Side-chain replacements in an antibody Fv designed against a Breoghania monooxygenase family protein

A tryptophan, the only one in the target, lay on a strand within a site built from helices, strands and loops. The target was an antibiotic biosynthesis monooxygenase family protein from Breoghania sp., and the binder was an antibody Fv. All structures and effects on binding described here came from predictive modelling, not from experiments.

Target sequence: MSNLFSIVEITIKPQQRGAYLDPLRELLRKGATSGAFLSQKIHINPRKPSTVVVTLRWTSEEAMRAFQNSDLIHDFLNETAGCLAGPSIYKTFTIESEQTLL

Starting Fv: VH: QVQLVQSGAEVKKPGASVKVSCKASGYTFTRLFIHWVRQAPGQGLEWIGEFFVGSGVTNYNEKFKSKATMTVDTSTNTAYMELSSLRSEDTAVYYCASWELTLFYHTDEYWGQGTLVTVSS VL: DIQMTQSPSSLSASVGDRVTITCSASSSIEAVYWYQQKPGKAPKLLIYDTSTLQSGVPSRFSGSGSGTDYTFTISSLQPEDIATYYCQQAYDDPSTFGQGTKVEIK

The predicted pose of the binder on its target:
């Protein structure tokens, strides 16, 4: 079980959020089907319509690299380029501790 | 090492056209957004438009839609902007700038050195 | 089109001074970019998305703001900071720049 965790902050044109989210959901569905992620979440901020954040816990470093280099990513970027207002911010961490509370 | 290298200065007469080049290196060219910006002598910056290489998606400032045409040549990793029907008001330095579209690593924005286009009779 | 208005148009300050430049949008926007342009050179992006520094940009540069009002600060002016500074909005088409603020040393 990998402890690799990534945050992607995506900056979009505010009127394009719906058009961006549909392809994004499909990309993440395909990644999950291929075994890329242990978890994936899409986050929005109602006060910042231009911001979409994706958080990913990777199955492994190998699975992460395979997904990142896939034709799925290239196709997604080409499909969604018109929605973007600027560069994304990408950060990767090692999960140091985690507790699930019930 | 990311670089944008632009073509040299041009002197043109009114009514002519000019094609400015912007050669990219240190990038995956098909992932680039290319922006074109101009600066008339002693003036501020004016955005002309943007071009995404991978899909060909373009977005022009309406002011420049009949003046500027953005194209790319992926075999030489070069972006072009052609300016038509040049007038003296088009005298400016023309810049290309780029950033790499990705989800999975940090990217910065880089600028070419600029191309002076002078339009005079 | 969203008009971006910078204030002041020019300023002179001493080395070590705190310098503040403001940028006002004609309508609400989500973020600005800040550029430095030295004479005869291309603009250089310093601050992305209001407050995020581009790689290699010194920490004396900072940005803040929201809505229509944005601020760029140099906490301790250095001789190499002599330049014209521009704000930009890229969220509403067409992208537009402020008119620039020339910063000089006294």
């Amino acid at each position: 079980m990998s402890n690799l965790f990534s945050i992607v902050e995506i900056t979009i044109k505010p009127q394009q959020r719906g058009a961006y989210l549909d392809p994004l959901r499909e990309l993440l569905r395909k990644g999950a089907t291929s075994g890329a992620f242990l978890s994936q979440k899409i986050h929005i901020n109602p006060r910042k319509p231009s911001t979409v954040v994706v958080t990913l816990r990777w199955t492994s470093e190998e699975a992460m690299r395979a997904f990142q280099n896939s034709d799925l990513i290239h196709d997604f970027l080409n499909e969604t380029a018109g929605c973007l207002a600027g560069p994304s911010i990408y950060k990767t961490f090692t999960i140091e501790s985690e507790q699930t509370l019930l | 090492q990311v670089q944008l290298v632009q073509s040299g200065a041009e002197v043109k007469k009114p009514g002519a056209s000019v094609k400015v080049s912007c050669k990219a290196s240190g990038y995956t060219f098909t992932r680039l957004f290319i922006h074109w910006v101009r600066q008339a002598p002693g003036q501020g910056l004016e955005w002309i438009g943007e071009f995404f290489v991978g899909s060909g998606v373009t977005n022009y400032n309406e002011k420049f839609k009949s003046k500027a045409t953005m194209t790319v040549d992926t075999s030489t990793n070069t972006a072009y902007m052609e300016l038509s029907s040049l007038r003296s008001e088009d005298t400016a330095v023309y810049y290309c700038a780029s950033w790499e579209l990705t989800l999975f690593y940090h990217t910065d924005e880089y600028w070419g050195q600029g191309t002076l286009v002078t339009v005079s009779s | 089109d969203i008009q971006m208005t910078q204030s002041p148009s020019s300023l002179s300050a001493s080395v070590g001074d705190r310098v503040t430049i403001t940028c006002s949008a004609s309508s609400s926007i989500e973020a600005v970019y800040w550029y430095q342009q030295k004479p005869g050179k291309a603009p250089k992006l310093l601050i992305y998305d209001t407050s995020t520094l581009q790689s290699g940009v010194p920490s004396r540069f900072s940005g803040s703001g929201s809505g229509t009002d944005y601020t760029f600060t140099i906490s301790s002016l250095q001789p190499e900071d002599i330049a014209t500074y521009y704000c930009q909005q890229a969220y509403d088409d067409p992208s537009t720049f402020g008119q620039g603020t020339k910063v000089e040393i006294k």

Numbering is sequential along each chain. Binder residues are marked heavy or light, and unmarked residues are the target's. Each candidate was made from, and compared with, the best design so far, called the template.

Initially, CDR-H3 set heavy Leu103 and heavy Phe104 against a largely hydrophobic patch that included Trp58. CDR-H2 met the helical residues Asn78 and Ala81, while the light chain covered strand and loop residues such as Thr11 and Ser50.

Heavy p.Ser55Arg was disfavored by the calculation. In CDR-H2, arginine rested against Asn78 as serine had, so the long, charged side chain may have brought a cost without earning a salt bridge.

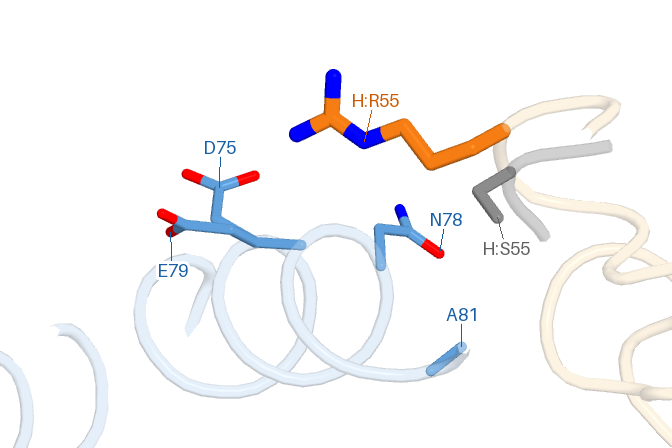
Heavy p.Ser55Arg near Asn78 and Ala81, with the old side chain gray, the new one orange and target residues blue. These views use one predicted model apiece and draw its polar contacts as dashes; the text counts only contacts that most of the models share.

With heavy p.Trp99His + heavy p.Thr102His, the modelled interaction got weaker. Heavy His99 lost the tryptophan's contacts with Gly86 and Pro87, whereas heavy His102 kept a backbone hydrogen bond to Ser88 and reached Ile73 and Leu77. The Fv also shifted, breaking the salt bridge from heavy Glu50 to Lys13. Either CDR-H3 replacement could have been responsible.

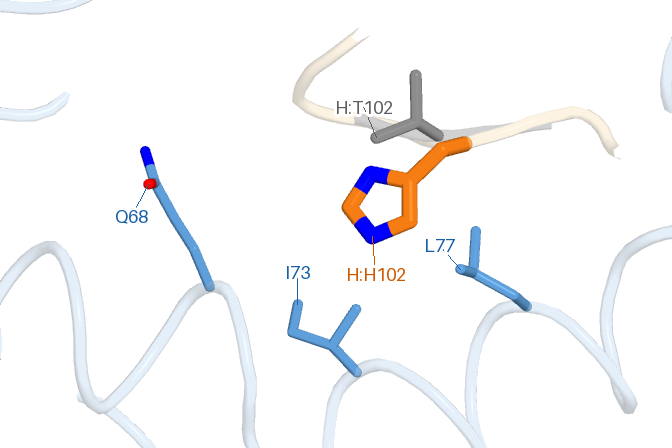
Heavy p.Thr102His with Gln68, Ile73 and Leu77.

Light p.Asp92Tyr was predicted to bind more tightly and became the template. This CDR-L3 aspartate had lacked a stable partner, but tyrosine lay against the loop residue Pro14. Aromatic rings pair well with proline, which probably explained the gain. Light Glu30 also met Pro14, giving up Lys48 and a hydrogen bond to the Ser50 backbone.

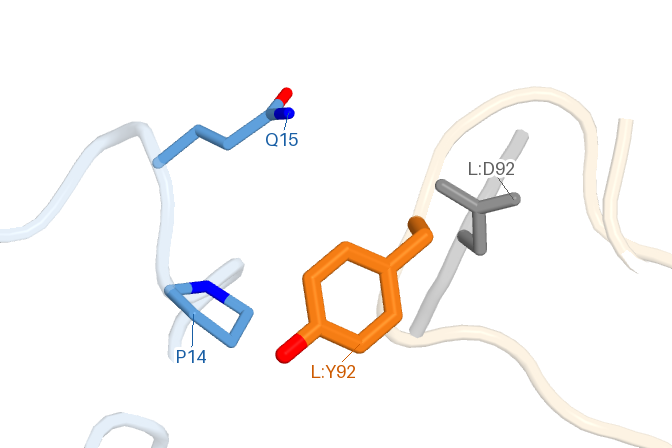
Light p.Asp92Tyr beside Pro14 and Gln15.

Heavy p.Leu101Phe + heavy p.Leu103Gly underperformed severely in silico. Heavy Phe101 retained Leu77 and Leu84 but not Ala81. Heavy Leu103 had nestled among Val8, Ile10, Phe76 and Leu77, whereas glycine only grazed Ile73. Removing that hydrophobic side chain was the likelier cause, even though heavy Phe104 took over some of its contacts.

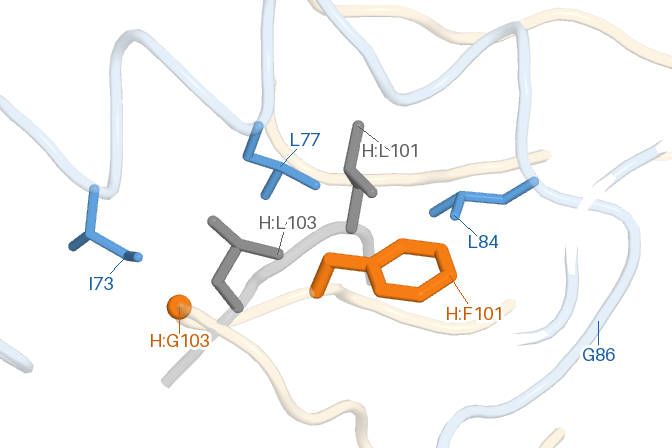
Heavy p.Leu101Phe + heavy p.Leu103Gly near Ile73, Leu77 and Leu84, with the old binder superposed on the new pose.

Light p.Tyr91Phe left predicted binding essentially unchanged, and the template stood. Either ring at this CDR-L3 position contacted Thr11, Ser50 and Ala85, suggesting that the hydroxyl contributed little.

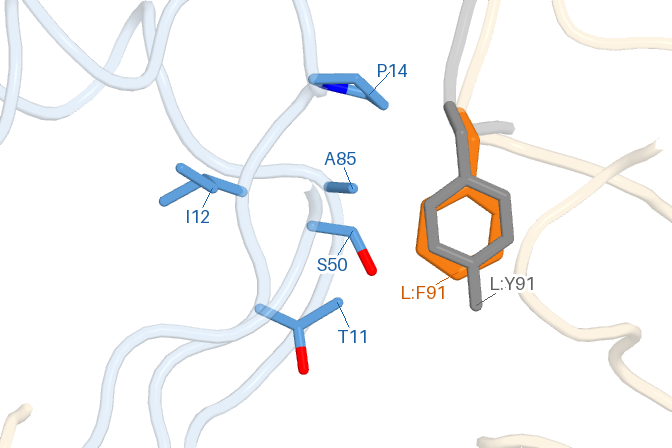
Light p.Tyr91Phe among Thr11, Ser50 and Ala85.

The calculation was indifferent to heavy p.Arg31Gln + light p.Tyr91Phe, which was not retained. In the template, heavy Arg31 of CDR-H1 leaned on Leu77 and hydrogen-bonded to Asn78, while glutamine merely brushed Leu77. Light Phe91 kept its partners and added Pro14. The arginine's contacts therefore seemed dispensable.

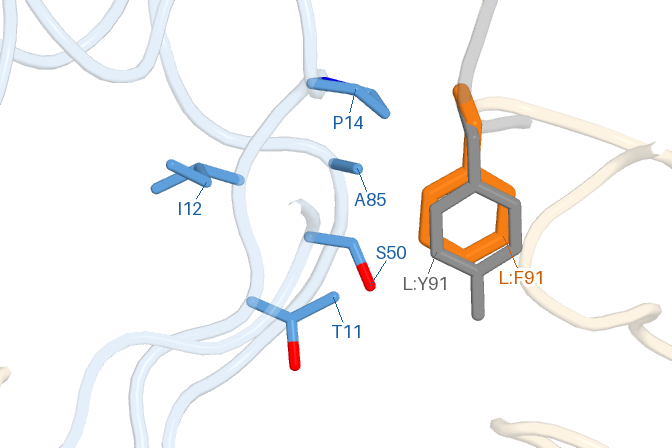
Light p.Tyr91Phe with Thr11, Pro14, Ser50 and Ala85.

Light p.Tyr48Ile + light p.Asp93Gly roughly matched the template in silico and was set aside. Isoleucine preserved the framework tyrosine's contact with Ile89, but glycine in CDR-L3 gave up a salt bridge to Lys13. That bridge may have mattered little because heavy Glu50 also paired with the lysine.

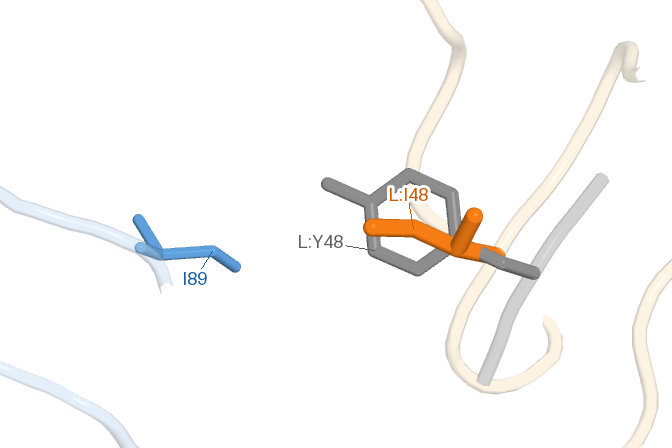
Light p.Tyr48Ile next to Ile89.

Light p.Glu30Asp + light p.Thr52Arg was favored by the calculation, and both replacements were carried forward. In CDR-L1, glutamate had lain along Pro14, Pro49 and Ser50, whereas the shorter aspartate hydrogen-bonded to the backbone and side chain of Ser50. In CDR-L2, arginine replaced an unengaged threonine, forming a salt bridge with Glu9 and resting on Ile89. Its positive charge plausibly eased the repulsion between Glu9 and light Asp49. Heavy His106 also gained a hydrogen bond to the Ser88 backbone, and the contributions could not be separated.

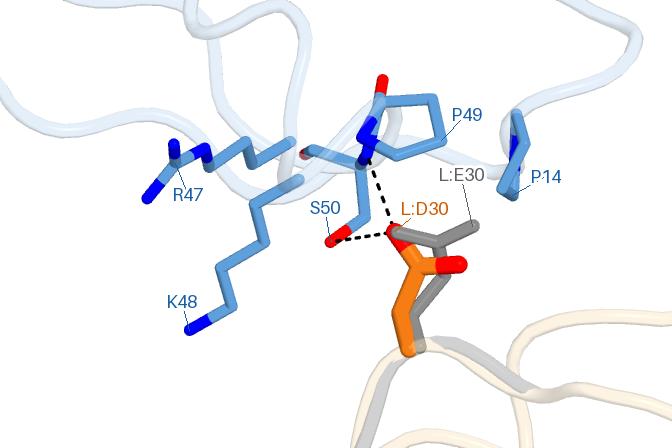
Light p.Glu30Asp near Pro14, Lys48, Pro49 and Ser50.

Heavy p.Trp99Asn + light p.Tyr91Val was predicted to bind more weakly. Asparagine did not maintain the tryptophan's hold on Gly86 and Pro87, and valine kept Pro14 and Ser50 but lost Thr11 and Ala85. Both exchanged a broad ring for a small side chain, so reduced packing at either position could have accounted for the result.

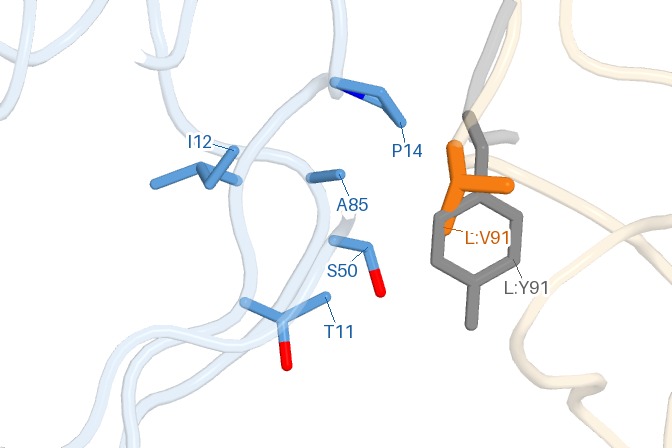
Light p.Tyr91Val with Thr11, Pro14, Ser50 and Ala85.

For heavy p.Phe104Tyr + heavy p.His106Ile, the modelled interaction became weaker. Phenylalanine had contacted Phe67, Gln68, Ile73 and Tyr90, but tyrosine kept only Gln68, perhaps because its hydroxyl fitted poorly in a nonpolar recess. Isoleucine, which has no polar group on its side chain, lost the histidine's contact with Pro87 and hydrogen bond to the Ser88 backbone. The bond from heavy Thr102 to Ser88 disappeared too.

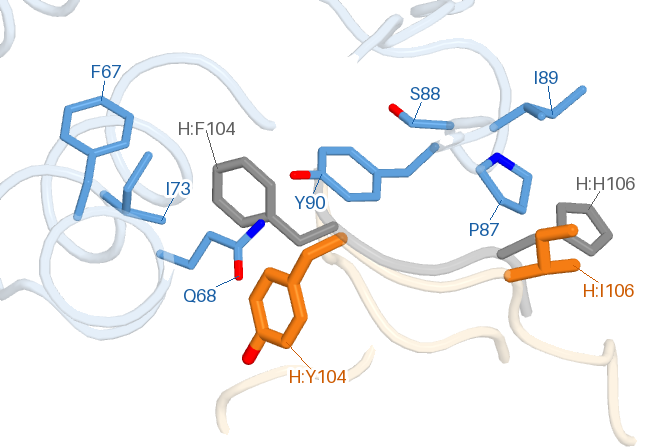
Heavy p.Phe104Tyr + heavy p.His106Ile among Phe67, Gln68, Ile73, Ser88 and Tyr90.

Heavy p.Trp99Glu + heavy p.Tyr105Thr was strongly disfavored by the calculation. Glutamate lost the contacts with Gly86 and Pro87, and heavy Phe33 parted from Ala81 and Leu84. Heavy position 105 only skimmed Ser88 and Tyr90 before and after. Placing a charge beside a nonpolar loop was a plausible cause, although the tyrosine might also have supported the shape of CDR-H3.

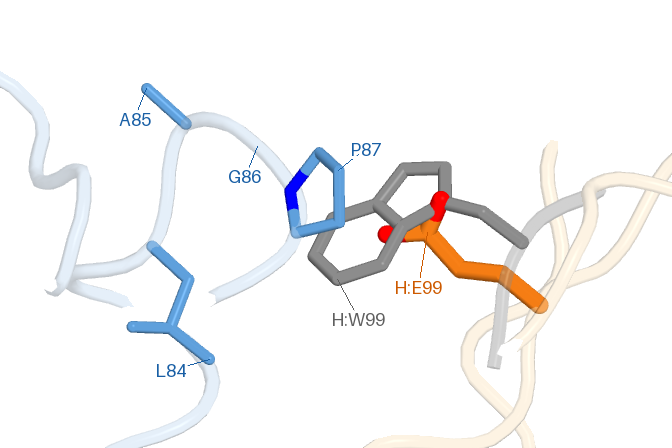
Heavy p.Trp99Glu beside Leu84, Ala85, Gly86 and Pro87.

Heavy p.Thr102Ser made no appreciable difference in silico and was not adopted. The hydrogen bond to Ser88 persisted, as expected of a bond made through the binder's backbone.

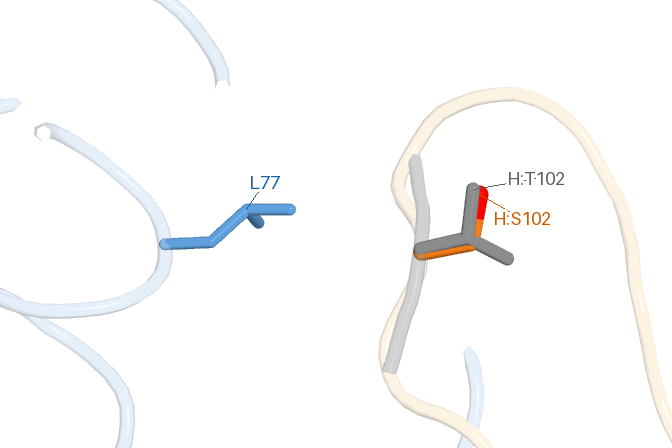
Heavy p.Thr102Ser near Leu77.

After light p.Tyr48Gly, the modelled interaction stayed about level, so the template was kept. Glycine removed a marginal contact with Ile89. Heavy His106 also let go of Pro87 and Ser88 while heavy Phe104 reached Trp58, changes that were apparently minor or offset one another.

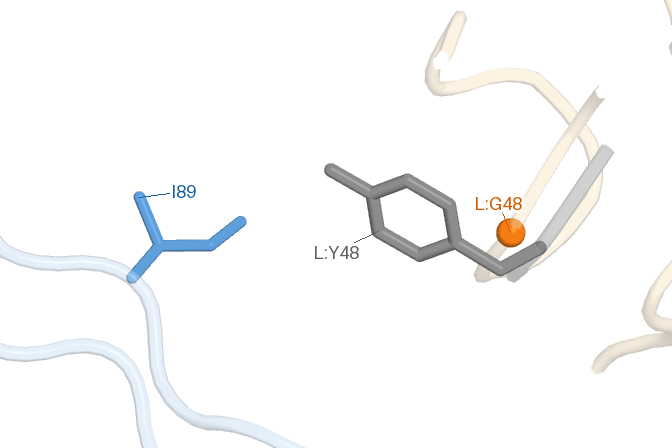
Light p.Tyr48Gly next to Ile89.

Heavy p.Val57Tyr + heavy p.Thr102Arg outperformed the template in silico and took its place. In CDR-H2, tyrosine kept the valine's contact with Gly82 and was long enough to hydrogen-bond to Lys13. Arginine simply maintained the backbone bond to Ser88. Elsewhere, heavy Phe104 gained Val8 and Trp58, while heavy Leu103 lost Leu77. The new hydrogen bond offered the most direct explanation, but neither replacement was tested alone.

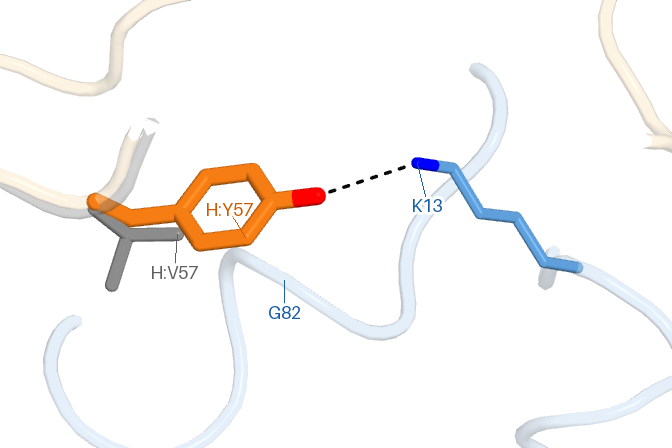
Heavy p.Val57Tyr with Lys13 and Gly82.

Heavy p.Arg31Ala + light p.Ala31Glu underperformed in silico. Heavy position 31 now had no lasting contact as either arginine or alanine. In CDR-L1, glutamate traded the alanine's faint contact with Lys48 for one with Thr11, and light Tyr91 lost Thr11 and Ala85. The glutamate may thus have disturbed that ring's packing.

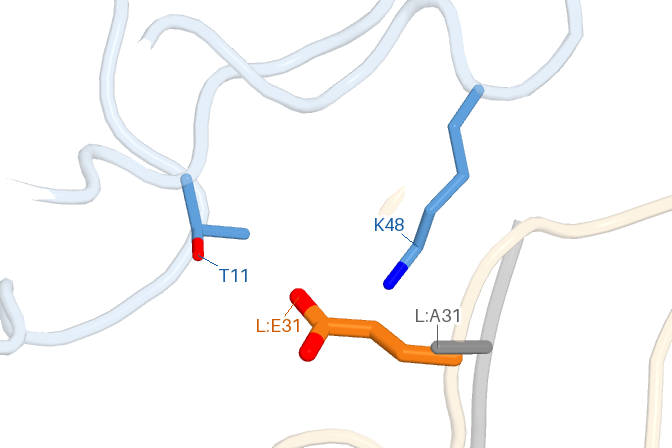
Light p.Ala31Glu near Thr11 and Lys48.

Heavy p.Leu103Thr + light p.Tyr92Lys was predicted to bind far more weakly. The leucine had engaged Val8, Ile10 and Phe76, with a backbone bond to Ser88, and the tyrosine had covered Pro14. This candidate could not be placed reliably on the target, so its contacts were unknown, and poor packing by the more polar side chains remained an inference.

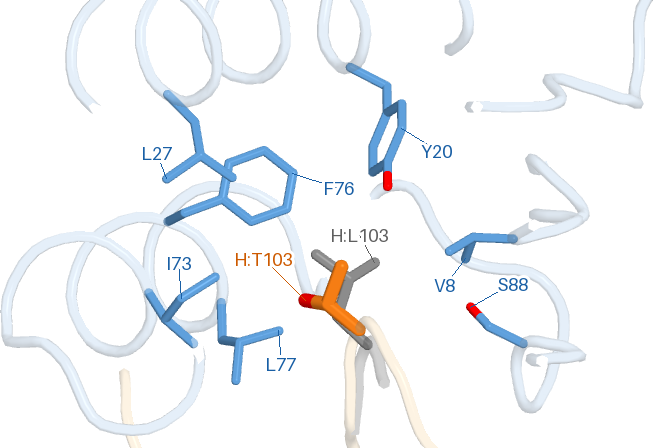
Heavy p.Leu103Thr with Val8, Phe76, Leu77 and Ser88.

The best design overall carried heavy p.Val57Tyr + heavy p.Thr102Arg + light p.Glu30Asp + light p.Thr52Arg + light p.Asp92Tyr. The calculation favored it over the starting Fv by a wide margin and modelled its interface with confidence.

Final Fv: VH: QVQLVQSGAEVKKPGASVKVSCKASGYTFTRLFIHWVRQAPGQGLEWIGEFFVGSGYTNYNEKFKSKATMTVDTSTNTAYMELSSLRSEDTAVYYCASWELRLFYHTDEYWGQGTLVTVSS VL: DIQMTQSPSSLSASVGDRVTITCSASSSIDAVYWYQQKPGKAPKLLIYDTSRLQSGVPSRFSGSGSGTDYTFTISSLQPEDIATYYCQQAYYDPSTFGQGTKVEIK

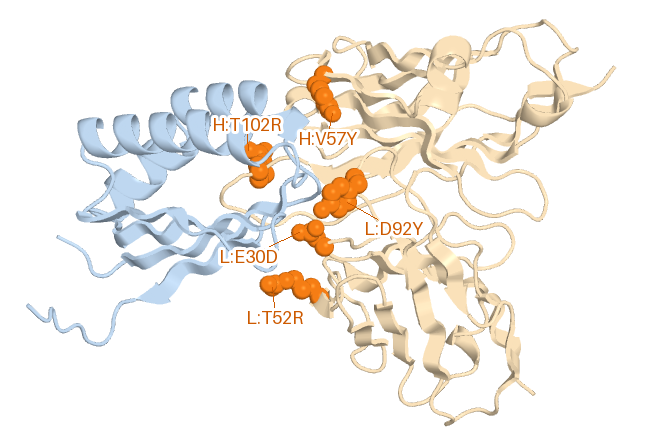
The final complex, with the target pale blue, the binder pale orange and side chains that differ from the start as orange spheres.

Taken together, the predictions favored a hydrophobic CDR-H3, with heavy Trp99 over Gly86 and Pro87, heavy Leu101 against Leu77, Ala81 and Leu84, heavy Leu103 against Val8, Ile10 and Phe76, and heavy Phe104 among Trp58, Phe67 and Tyr90. Every candidate that altered one of these was disfavored, although each carried a second replacement. Smaller or more polar residues at heavy positions 99 and 103 appeared the clearest things to avoid.

Around that core, the predictions favored tyrosine at light position 92 against Pro14, the only gain traced to a single replacement. They also favored designs whose polar side chains had specific partners: light Asp30 with Ser50, light Arg52 with Glu9 and heavy Tyr57 with Lys13. Candidates that added a charge without a salt bridge at heavy position 55 or light position 31 underperformed. Light position 91 accepted tyrosine or phenylalanine, while light position 48 and the backbone-bonded heavy position 102 appeared to leave more freedom in the choice of side chain.